Q: The target is an AsnC/Lrp ligand-binding domain protein from a Thorarchaeota archaeon: MTVTAYILLNVEMSAQPAVLEALKKMEPIREVHIIFGAFDIIVKAEFEDNVHLGSFIVDELKSLEGVLEAQTNVCAADL
The starting design is an antibody Fv: VH: QVQLVQSGAEVRKPGASTKVSCKASGYDFTSYNMHWVRQAPGQGLEWMGIILTKTGIATYAQKLQGRVTMTRDTSTSTVYMELSSLRSEDTAVYYCARIDSSSKEQRDALVYWGQGTLVTVSS VL: QSVLTQPSSVSGTPGQRVTISCSGSSSNIGSNDVNWYQQLPGTAPKLLIYGNSNRASGVPDRFSGSKSGTSASLAISGLQSEDEADYYCAAYDNSLSAMVFGGGTKLTVL

This is the structural model for those sequences.
């Protein structure tokens, strides 16, 4: 059973290439894309459960310098 | 208070390398990235690149790719910029700089600057 | 050559209003915020304006910034002798994946 989330990031723009490189090395990350609009990057990530998701946000994602804001959107269960 | 203190002025010959240090204090070093900006005498500012201080991953201005390397030592809160294959046009004052906060409006606004390091390339 | 174009110099007399232009393209000023720096002789640059129009801490309200399309402008009203400095605009450029600066404008107070 897995939890899928789409995480929207705002970053220090000059750091964007380096942040993308750092994100691609993180185990839970499945997709990383530059986007336009209110946010700069969208990430698709998969986790064992919500506890692992929460730990990732606090310990890895928000602690990565150059990430200014993160908005987490957890996917609903299968419809 | 945030301080960025750089190494002293250097004189180098063409073809040599230079390595400038920037020691940070007054904040959590790995919470902020570090930019490098240079300024040739009587000229404008030129962005050189940025290093993510936590991971050590860096991005460089395309014209300097292959000649510049940025590194850091988290144990001493110090960032380094090394420029190789020096030419006379590399004569400049080299600055380290960082943003003030994580707010979106300030996300590329460089608030804290080192005092600058003059690197002179002459034969 | 920088893609951001500034006049090389401007001048004014005390009490007047001067403006400094900064011309870019859709990949920089047209897409991203403009910051302005003041540089006094022999010193590091000092942030003056961020996010197109916000004054940095301690900057007098006679300094103002604006942006329209692919161009930005710094205005200094009530010009004073201590405003004599070099001024640089800056923005992130999406095509270059880099911060870019204007060539700088020397302001002379006559």
């Amino acid at each position: 059973m897995t939890v899928t989330a789409y995480i929207l990031l705002n970053v220090e723009m000059s750091a964007q290439p380096a942040v993308l490189e750092a994100l691609k090395k993180m185990e839970p990350i499945r997709e990383v894309h530059i986007i336009f609009g209110a946010f700069d990057i969208i990430v698709k990530a998969e986790f064992e459960d919500n506890v692992h998701l929460g730990s990732f946000i606090v310990d890895e994602l928000k602690s990565l310098e150059g990430v200014l804001e993160a908005q987490t959107n957890v996917c609903a269960a299968d419809l | 208070q945030v301080q960025l203190v750089q190494s002293g002025a250097e004189v180098r010959k063409p073809g040599a390398s230079t390595k400038v240090s920037c020691k940070a204090s007054g904040y959590d070093f790995t919470s902020y990235n570090m930019h490098w900006v240079r300024q040739a005498p009587g000229q404008g500012l030129e962005w050189m690149g940025i290093i993510l201080t936590k991971t050590g991953i860096a991005t460089y201005a395309q014209k300097l790719q292959g000649r510049v390397t940025m590194t850091r030592d988290t144990s001493t809160s110090t960032v380094y910029m090394e420029l190789s294959s020096l030419r006379s046009e590399d004569t400049a004052v080299y600055y380290c700089a960082r943003i003030d906060s994580s707010s979106k409006e300030q996300r590329d606004a460089l608030v804290y600057w080192g005092q600058g390091t003059l690197v002179t390339v002459s034969s | 050559q920088s893609v951001l174009t500034q006049p090389s110099s401007v001048s004014g007399t005390p009490g007047q209003r001067v403006t400094i232009s900064c011309s870019g393209s859709s990949s920089n000023i047209g897409s991203n915020d403009v910051n302005w720096y003041q540089q006094l002789p022999g010193t590091a640059p000092k942030l003056l304006i961020y996010g197109n129009s916000n004054r940095a801490s301690g900057v007098p309200d006679r300094f103002s910034g604006s942006k329209s399309g692919t161009s930005a402008s710094l205005a200094i009203s009530g010009l004073q002798s201590e405003d004599e400095a070099d001024y640089y605009c800056a923005a992130y450029d999406n095509s270059l994946s880099a911060m870019v600066f204007g060539g700088g404008t020397k302001l002379t107070v006559l």
How does it sit?

A: Every structure and binding change here is a computed prediction, not an observation. Numbering runs sequentially along each chain; binder residues are marked VH or VL, and unmarked ones are the target's.

In CDR-H3, VH Asp108 hydrogen-bonds to the backbone of Met13 and Ser14, where a target helix begins, and VH Arg107 forms a salt bridge with Asp40. VL Tyr92 also rests against Met13 and Ser14. CDR-H2 lies along that helix and reaches the loop carrying Glu65, while VH Asn33 and VH His35 hydrogen-bond to Glu12.

Q: In the first trial, would VL N94S+M99D make predicted binding suffer?

A: No, it is expected to hold steady. VL Asn94 only grazes Met13, and serine makes no lasting contact. Position 99 brushes Ser14 with either side chain. Both seem peripheral, and the starting design stays.

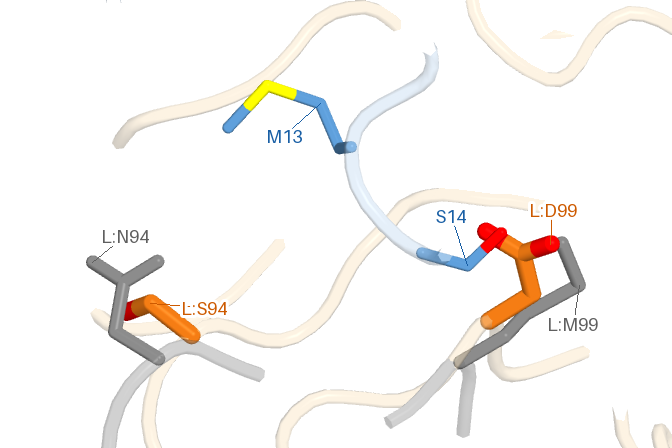
VL N94S+M99D near Met13 and Ser14, with old side chains gray, new ones orange and target residues blue. Only one of the repeated predictions is pictured each time, with dashes for its possible hydrogen bonds; the description keeps to bonds found in a majority of the models.

Q: Should VL Y92L go into the affinity-maturation round?

A: No, it is predicted to undermine binding severely. The tyrosine lies against Met13 and Ser14, and with leucine no reliable binding arrangement emerges. A broad aromatic ring probably covers this surface in a way a shorter, branched chain cannot.

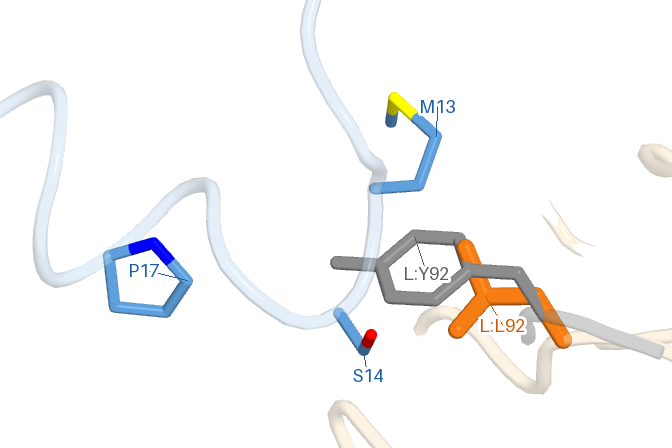
VL Y92L beside Met13, Ser14 and Pro17.

Q: Is VH T55M+A58I an upgrade over the starting design?

A: No, it's a predicted sideways move, so it isn't kept. VH Thr55 skims Leu64 and Glu65, whereas methionine packs against Ala22 and Leu64 and makes a backbone hydrogen bond with Glu65. Position 58 has no consistent contact either way. The added contacts bring no evident gain.

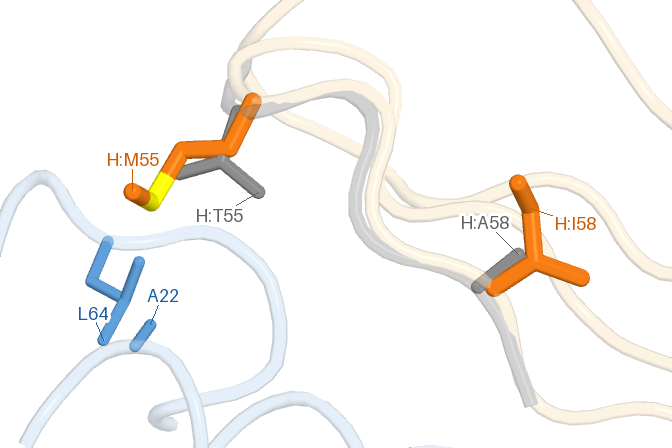
VH T55M+A58I with Ala22 and Leu64.

Q: If VH D108T were made, would modelled binding suffer?

A: Yes, heavily, and the model finds no dependable pose. Aspartate bonds to the backbone of Met13 and Ser14 and to the Ser14 side chain. A carboxylate suits the exposed backbone NH groups at a helix's start, and short, neutral threonine probably cannot substitute.

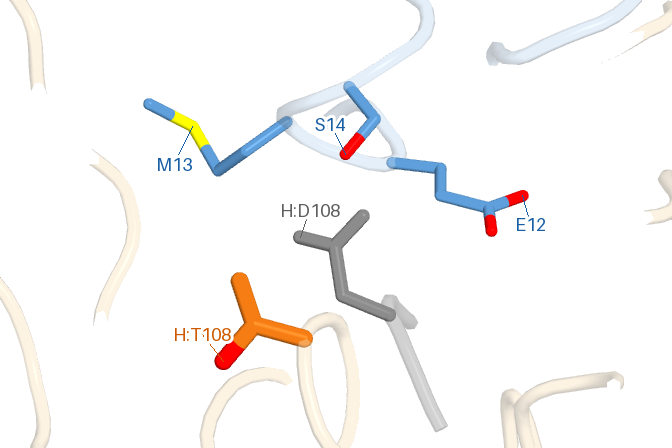
VH D108T beside Glu12, Met13 and Ser14.

Q: Does VH L52S + VL Y92G belong in the maturation round?

A: No, predicted binding falls sharply, leaving no convincing placement. VH Leu52 nestles against Ala18, Val19 and Glu65, and VL Tyr92 covers Met13 and Ser14. Both substitutions strip away packing surface, but their shares of the loss can't be separated.

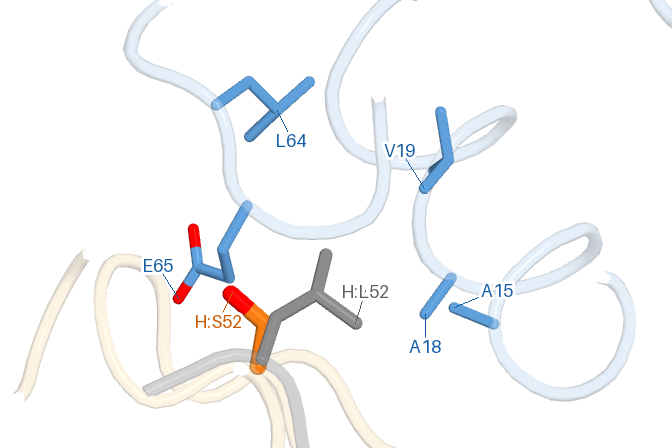
VH L52S laid onto the earlier design's pose, with Ala15, Ala18, Val19, Leu64 and Glu65.

Q: Is VH N33A+T53P an upgrade?

A: Yes, it's a predicted upgrade and becomes the best design so far. Alanine gives up VH Asn33's hydrogen bond to Glu12 and only brushes Glu12 and Glu65. Proline trades VH Thr53's backbone hydrogen bond with Glu65 for packing against it. Nearby, VH Lys54 gains a bond to the Asp59 backbone, VH Ile57 meets Lys25, and VH Thr59 packs against Ala18. CDR-H2 may be settling more snugly, though neither substitution can take the credit alone.

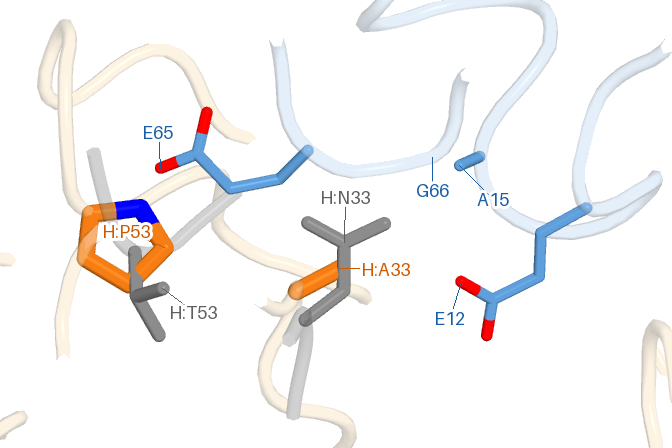
VH N33A+T53P with Glu12, Ala15, Glu65 and Gly66.

Q: Would predicted binding suffer if VH A33G followed?

A: Yes, it would. Glycine loses alanine's light touch on Glu12, and CDR-H2 loses packing against Ser14, Ala18 and Lys25. Removing the methyl group and freeing the backbone may loosen the neighboring loop, so alanine stays.

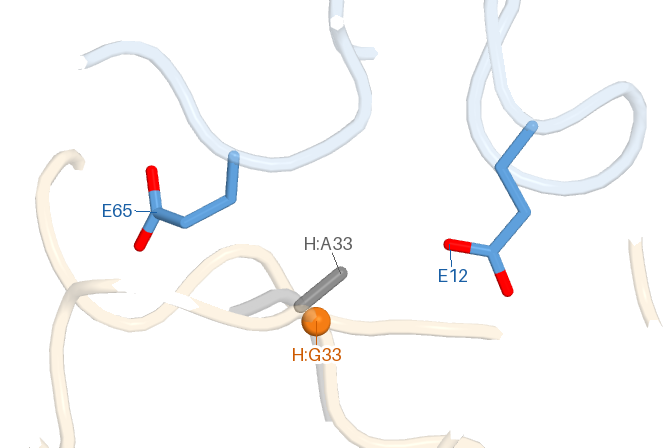
VH A33G near Glu12 and Glu65.

Q: Should VH A58L+R107E go into maturation?

A: No, the pair is predicted to undermine binding badly. Glutamate loses VH Arg107's salt bridge and its bond to the Val11 backbone, and puts a negative charge beside Asp40. VH Lys104 pairs with Asp40 instead, but CDR-H2 sheds contacts with Val19, Lys25 and Asp59. Position 58 merely shifts from grazing Glu21 to grazing Ala18, so the charge reversal is the likelier cause.

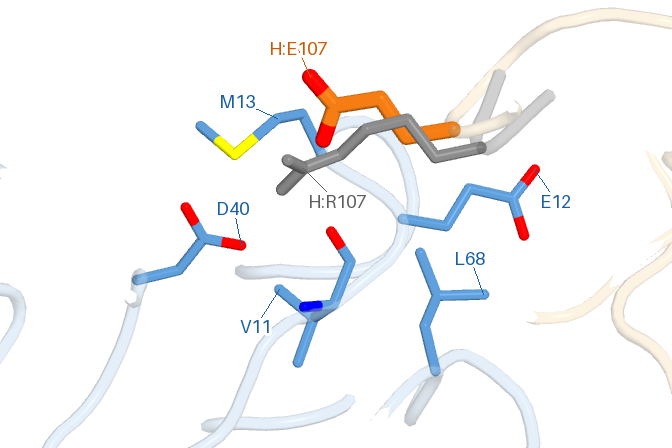
VH R107E with Val11, Glu12, Met13, Asp40 and Leu68.

Q: Is VH T55V an upgrade over the best design so far?

A: Yes, predicted binding improves, and valine is carried forward. Swapping threonine's hydroxyl for a methyl turns a glancing contact into packing against Leu64. Since the earlier pair containing methionine gave no gain, compact shape may matter as well as nonpolar character.

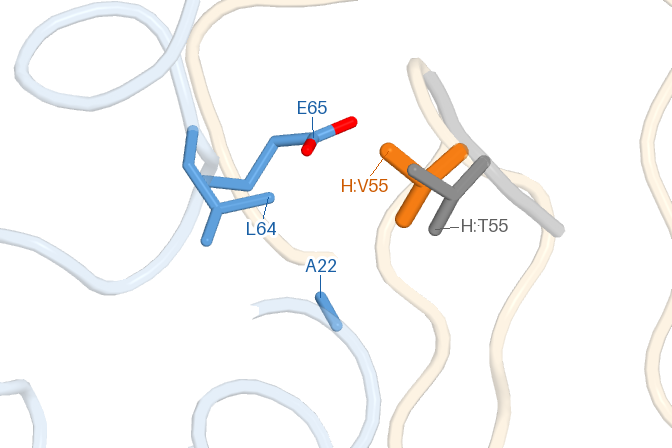
VH T55V with Ala22, Leu64 and Glu65.

Q: With VH A33P+I99R, would modelled binding suffer?

A: No, it would hold steady, and the pair is set aside. Proline sits against Glu65 and Gly66, where alanine had only faint contacts. Arginine keeps VH Ile99's packing on Glu12, adds a salt bridge to it and reaches Leu68, while VH Ser102 loses Leu68. The richer contacts don't explain the flat result.

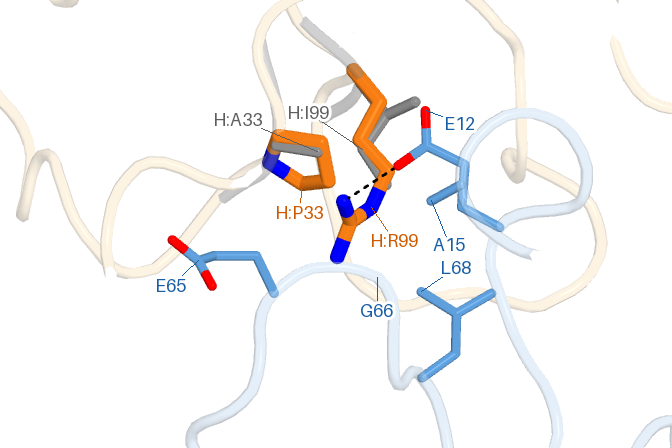
VH A33P+I99R with Glu12, Ala15, Glu65, Gly66 and Leu68.

Q: Should VH P53T+D108N enter the maturation round?

A: No, it is expected to weaken binding greatly. Threonine replaces proline's packing on Glu65 with hydrogen bonds. Asparagine keeps the bonds to Ser14 but loses aspartate's bond to the Met13 backbone and its packing on Glu12 and Met13. Either substitution could contribute.

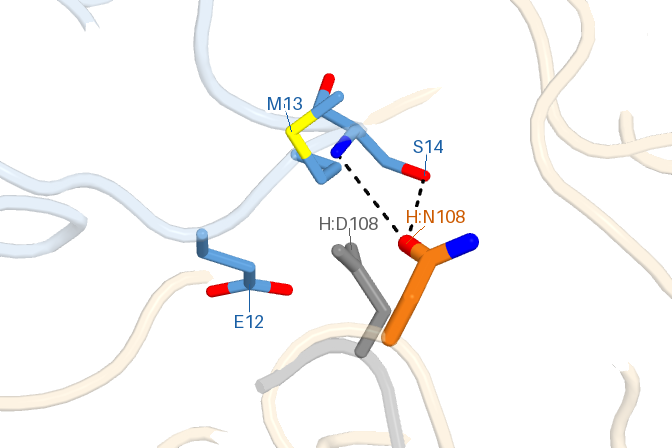
VH D108N beside Glu12, Met13 and Ser14.

Q: Is VH F29L+A33P an upgrade?

A: Yes, it's a predicted upgrade, and the pair joins the best design so far. Proline again replaces alanine's faint contacts with packing against Glu65 and Gly66, and may stiffen CDR-H1. Position 29 has no stable target contact before or after, so any effect there is presumably indirect. Proline gave no gain alongside VH I99R, so the credit stays with the pair.

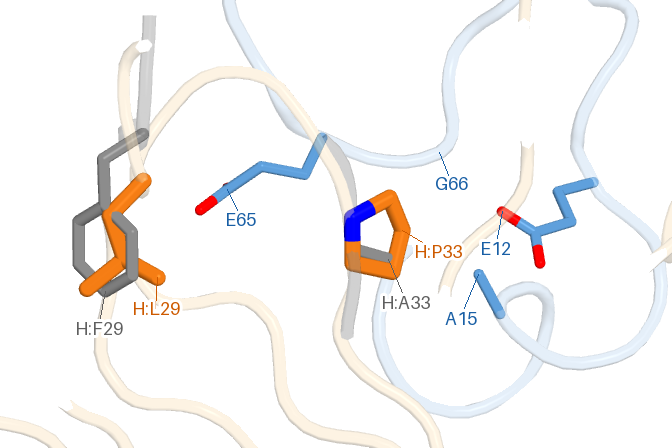
VH F29L+A33P with Glu12, Ala15, Glu65 and Gly66.

Q: If VH L52F were made, would predicted binding suffer?

A: Yes, severely, with no trustworthy pose remaining. Leucine fits among Ala18, Val19 and Glu65, and a rigid phenyl ring is probably too bulky for that space.

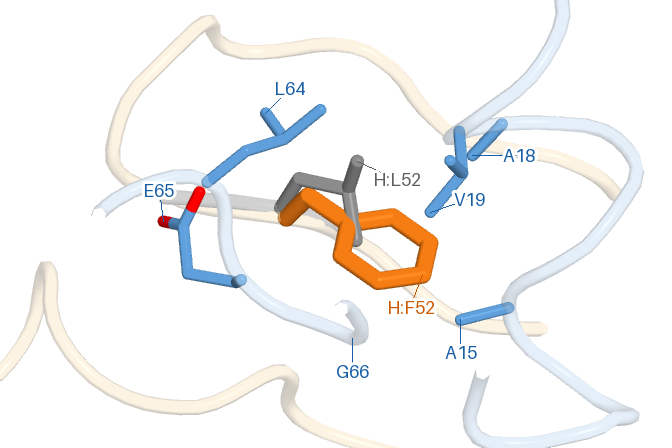
VH L52F laid onto the earlier design's pose, with Ala15, Ala18, Val19, Leu64, Glu65 and Gly66.

Q: Should VH T30N go into maturation?

A: It's optional, since predicted binding seems unaffected. Both polar side chains just skim Ser63 and Glu65 at the interface's edge. Threonine stays.

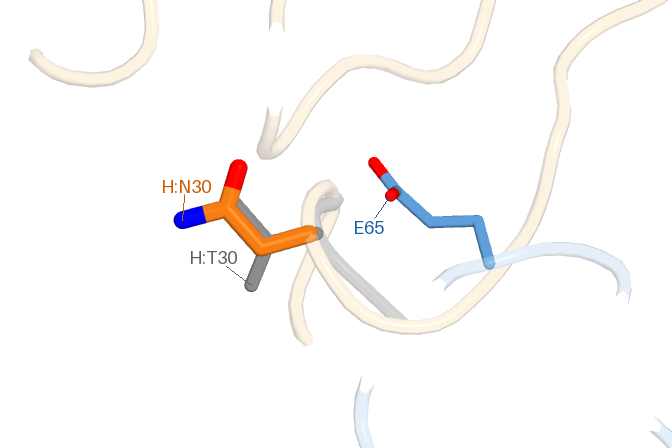
VH T30N near Glu65.

Q: Is VH D108N alone an upgrade?

A: No, it's a predicted downgrade. Asparagine removes the like charge near Glu12 and still bonds to Ser14, but gives up the Met13 backbone bond and the packing along Glu12 to Ser14. VH Pro33 gains contact with Glu12 and Ala15, while VH Lys104 leaves Asn10. The carboxylate's hold on the helix apparently outweighs any repulsion.

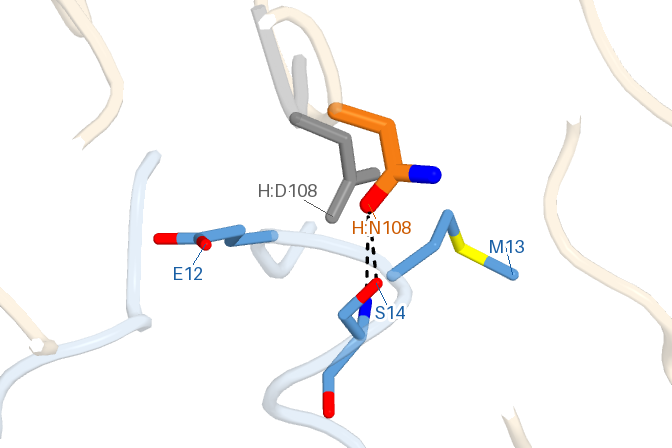
VH D108N with Glu12, Met13 and Ser14.

Q: Would VH I99R + VL N32Y make modelled binding suffer?

A: No, it would stay about level, so neither is kept. Arginine again adds a Glu12 salt bridge and contact with Leu68, and tyrosine packs against Met13, which VL Asn32 only grazes. The cost of pulling charged groups out of water may offset the salt bridge.

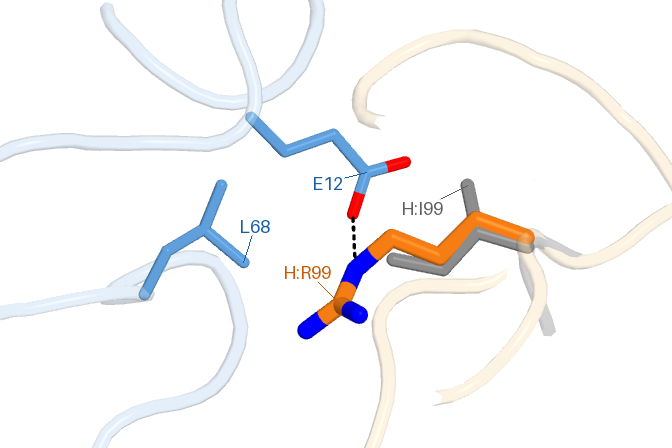
VH I99R with Glu12 and Leu68.

Q: Does VH R107I belong in the maturation round?

A: No, it is predicted to undermine binding sharply. Isoleucine packs against Glu12, Met13 and Leu68 but forfeits the Asp40 salt bridge and the Val11 backbone bond, and VH Asp108 loses its packing on Glu12. As the glutamate variant also suggests, this site seems to need arginine's charge and hydrogen bonding.

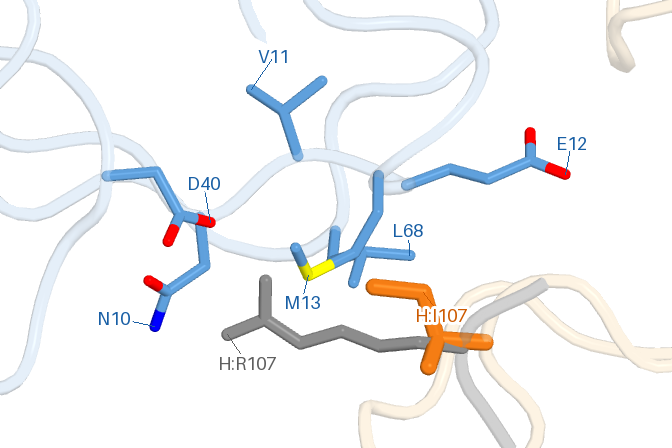
VH R107I with Asn10, Val11, Glu12, Met13, Asp40 and Leu68.

Q: Which design is best overall?

A: The one carrying VH F29L+N33P+T53P+T55V, which is predicted to bind far better than the start, with a confidently modelled interface: VH: QVQLVQSGAEVRKPGASTKVSCKASGYDLTSYPMHWVRQAPGQGLEWMGIILPKVGIATYAQKLQGRVTMTRDTSTSTVYMELSSLRSEDTAVYYCARIDSSSKEQRDALVYWGQGTLVTVSS VL: QSVLTQPSSVSGTPGQRVTISCSGSSSNIGSNDVNWYQQLPGTAPKLLIYGNSNRASGVPDRFSGSKSGTSASLAISGLQSEDEADYYCAAYDNSLSAMVFGGGTKLTVL

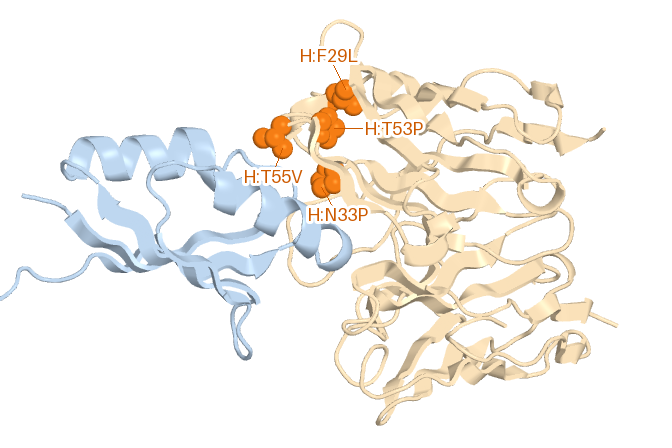
The whole final complex, target pale blue and binder pale orange, with side chains that differ from the start as orange spheres.

Q: What does this target want from a binder?

A: The predictions favor aspartate at VH 108 for the backbone of Met13 and Ser14, arginine at VH 107 for Asp40 and Val11, tyrosine at VL 92 over Met13 and Ser14, and leucine at VH 52 against Ala18 and Val19. Along Leu64 to Gly66 they favor compact nonpolar side chains: valine at VH 55 and, with less certain individual credit, prolines at VH 33 and 53.

They argue against neutralizing VH 107 or 108, shrinking VL 92, enlarging VH 52 or placing glycine at VH 33. Added contacts, even a salt bridge to Glu12, do not by themselves improve predicted binding.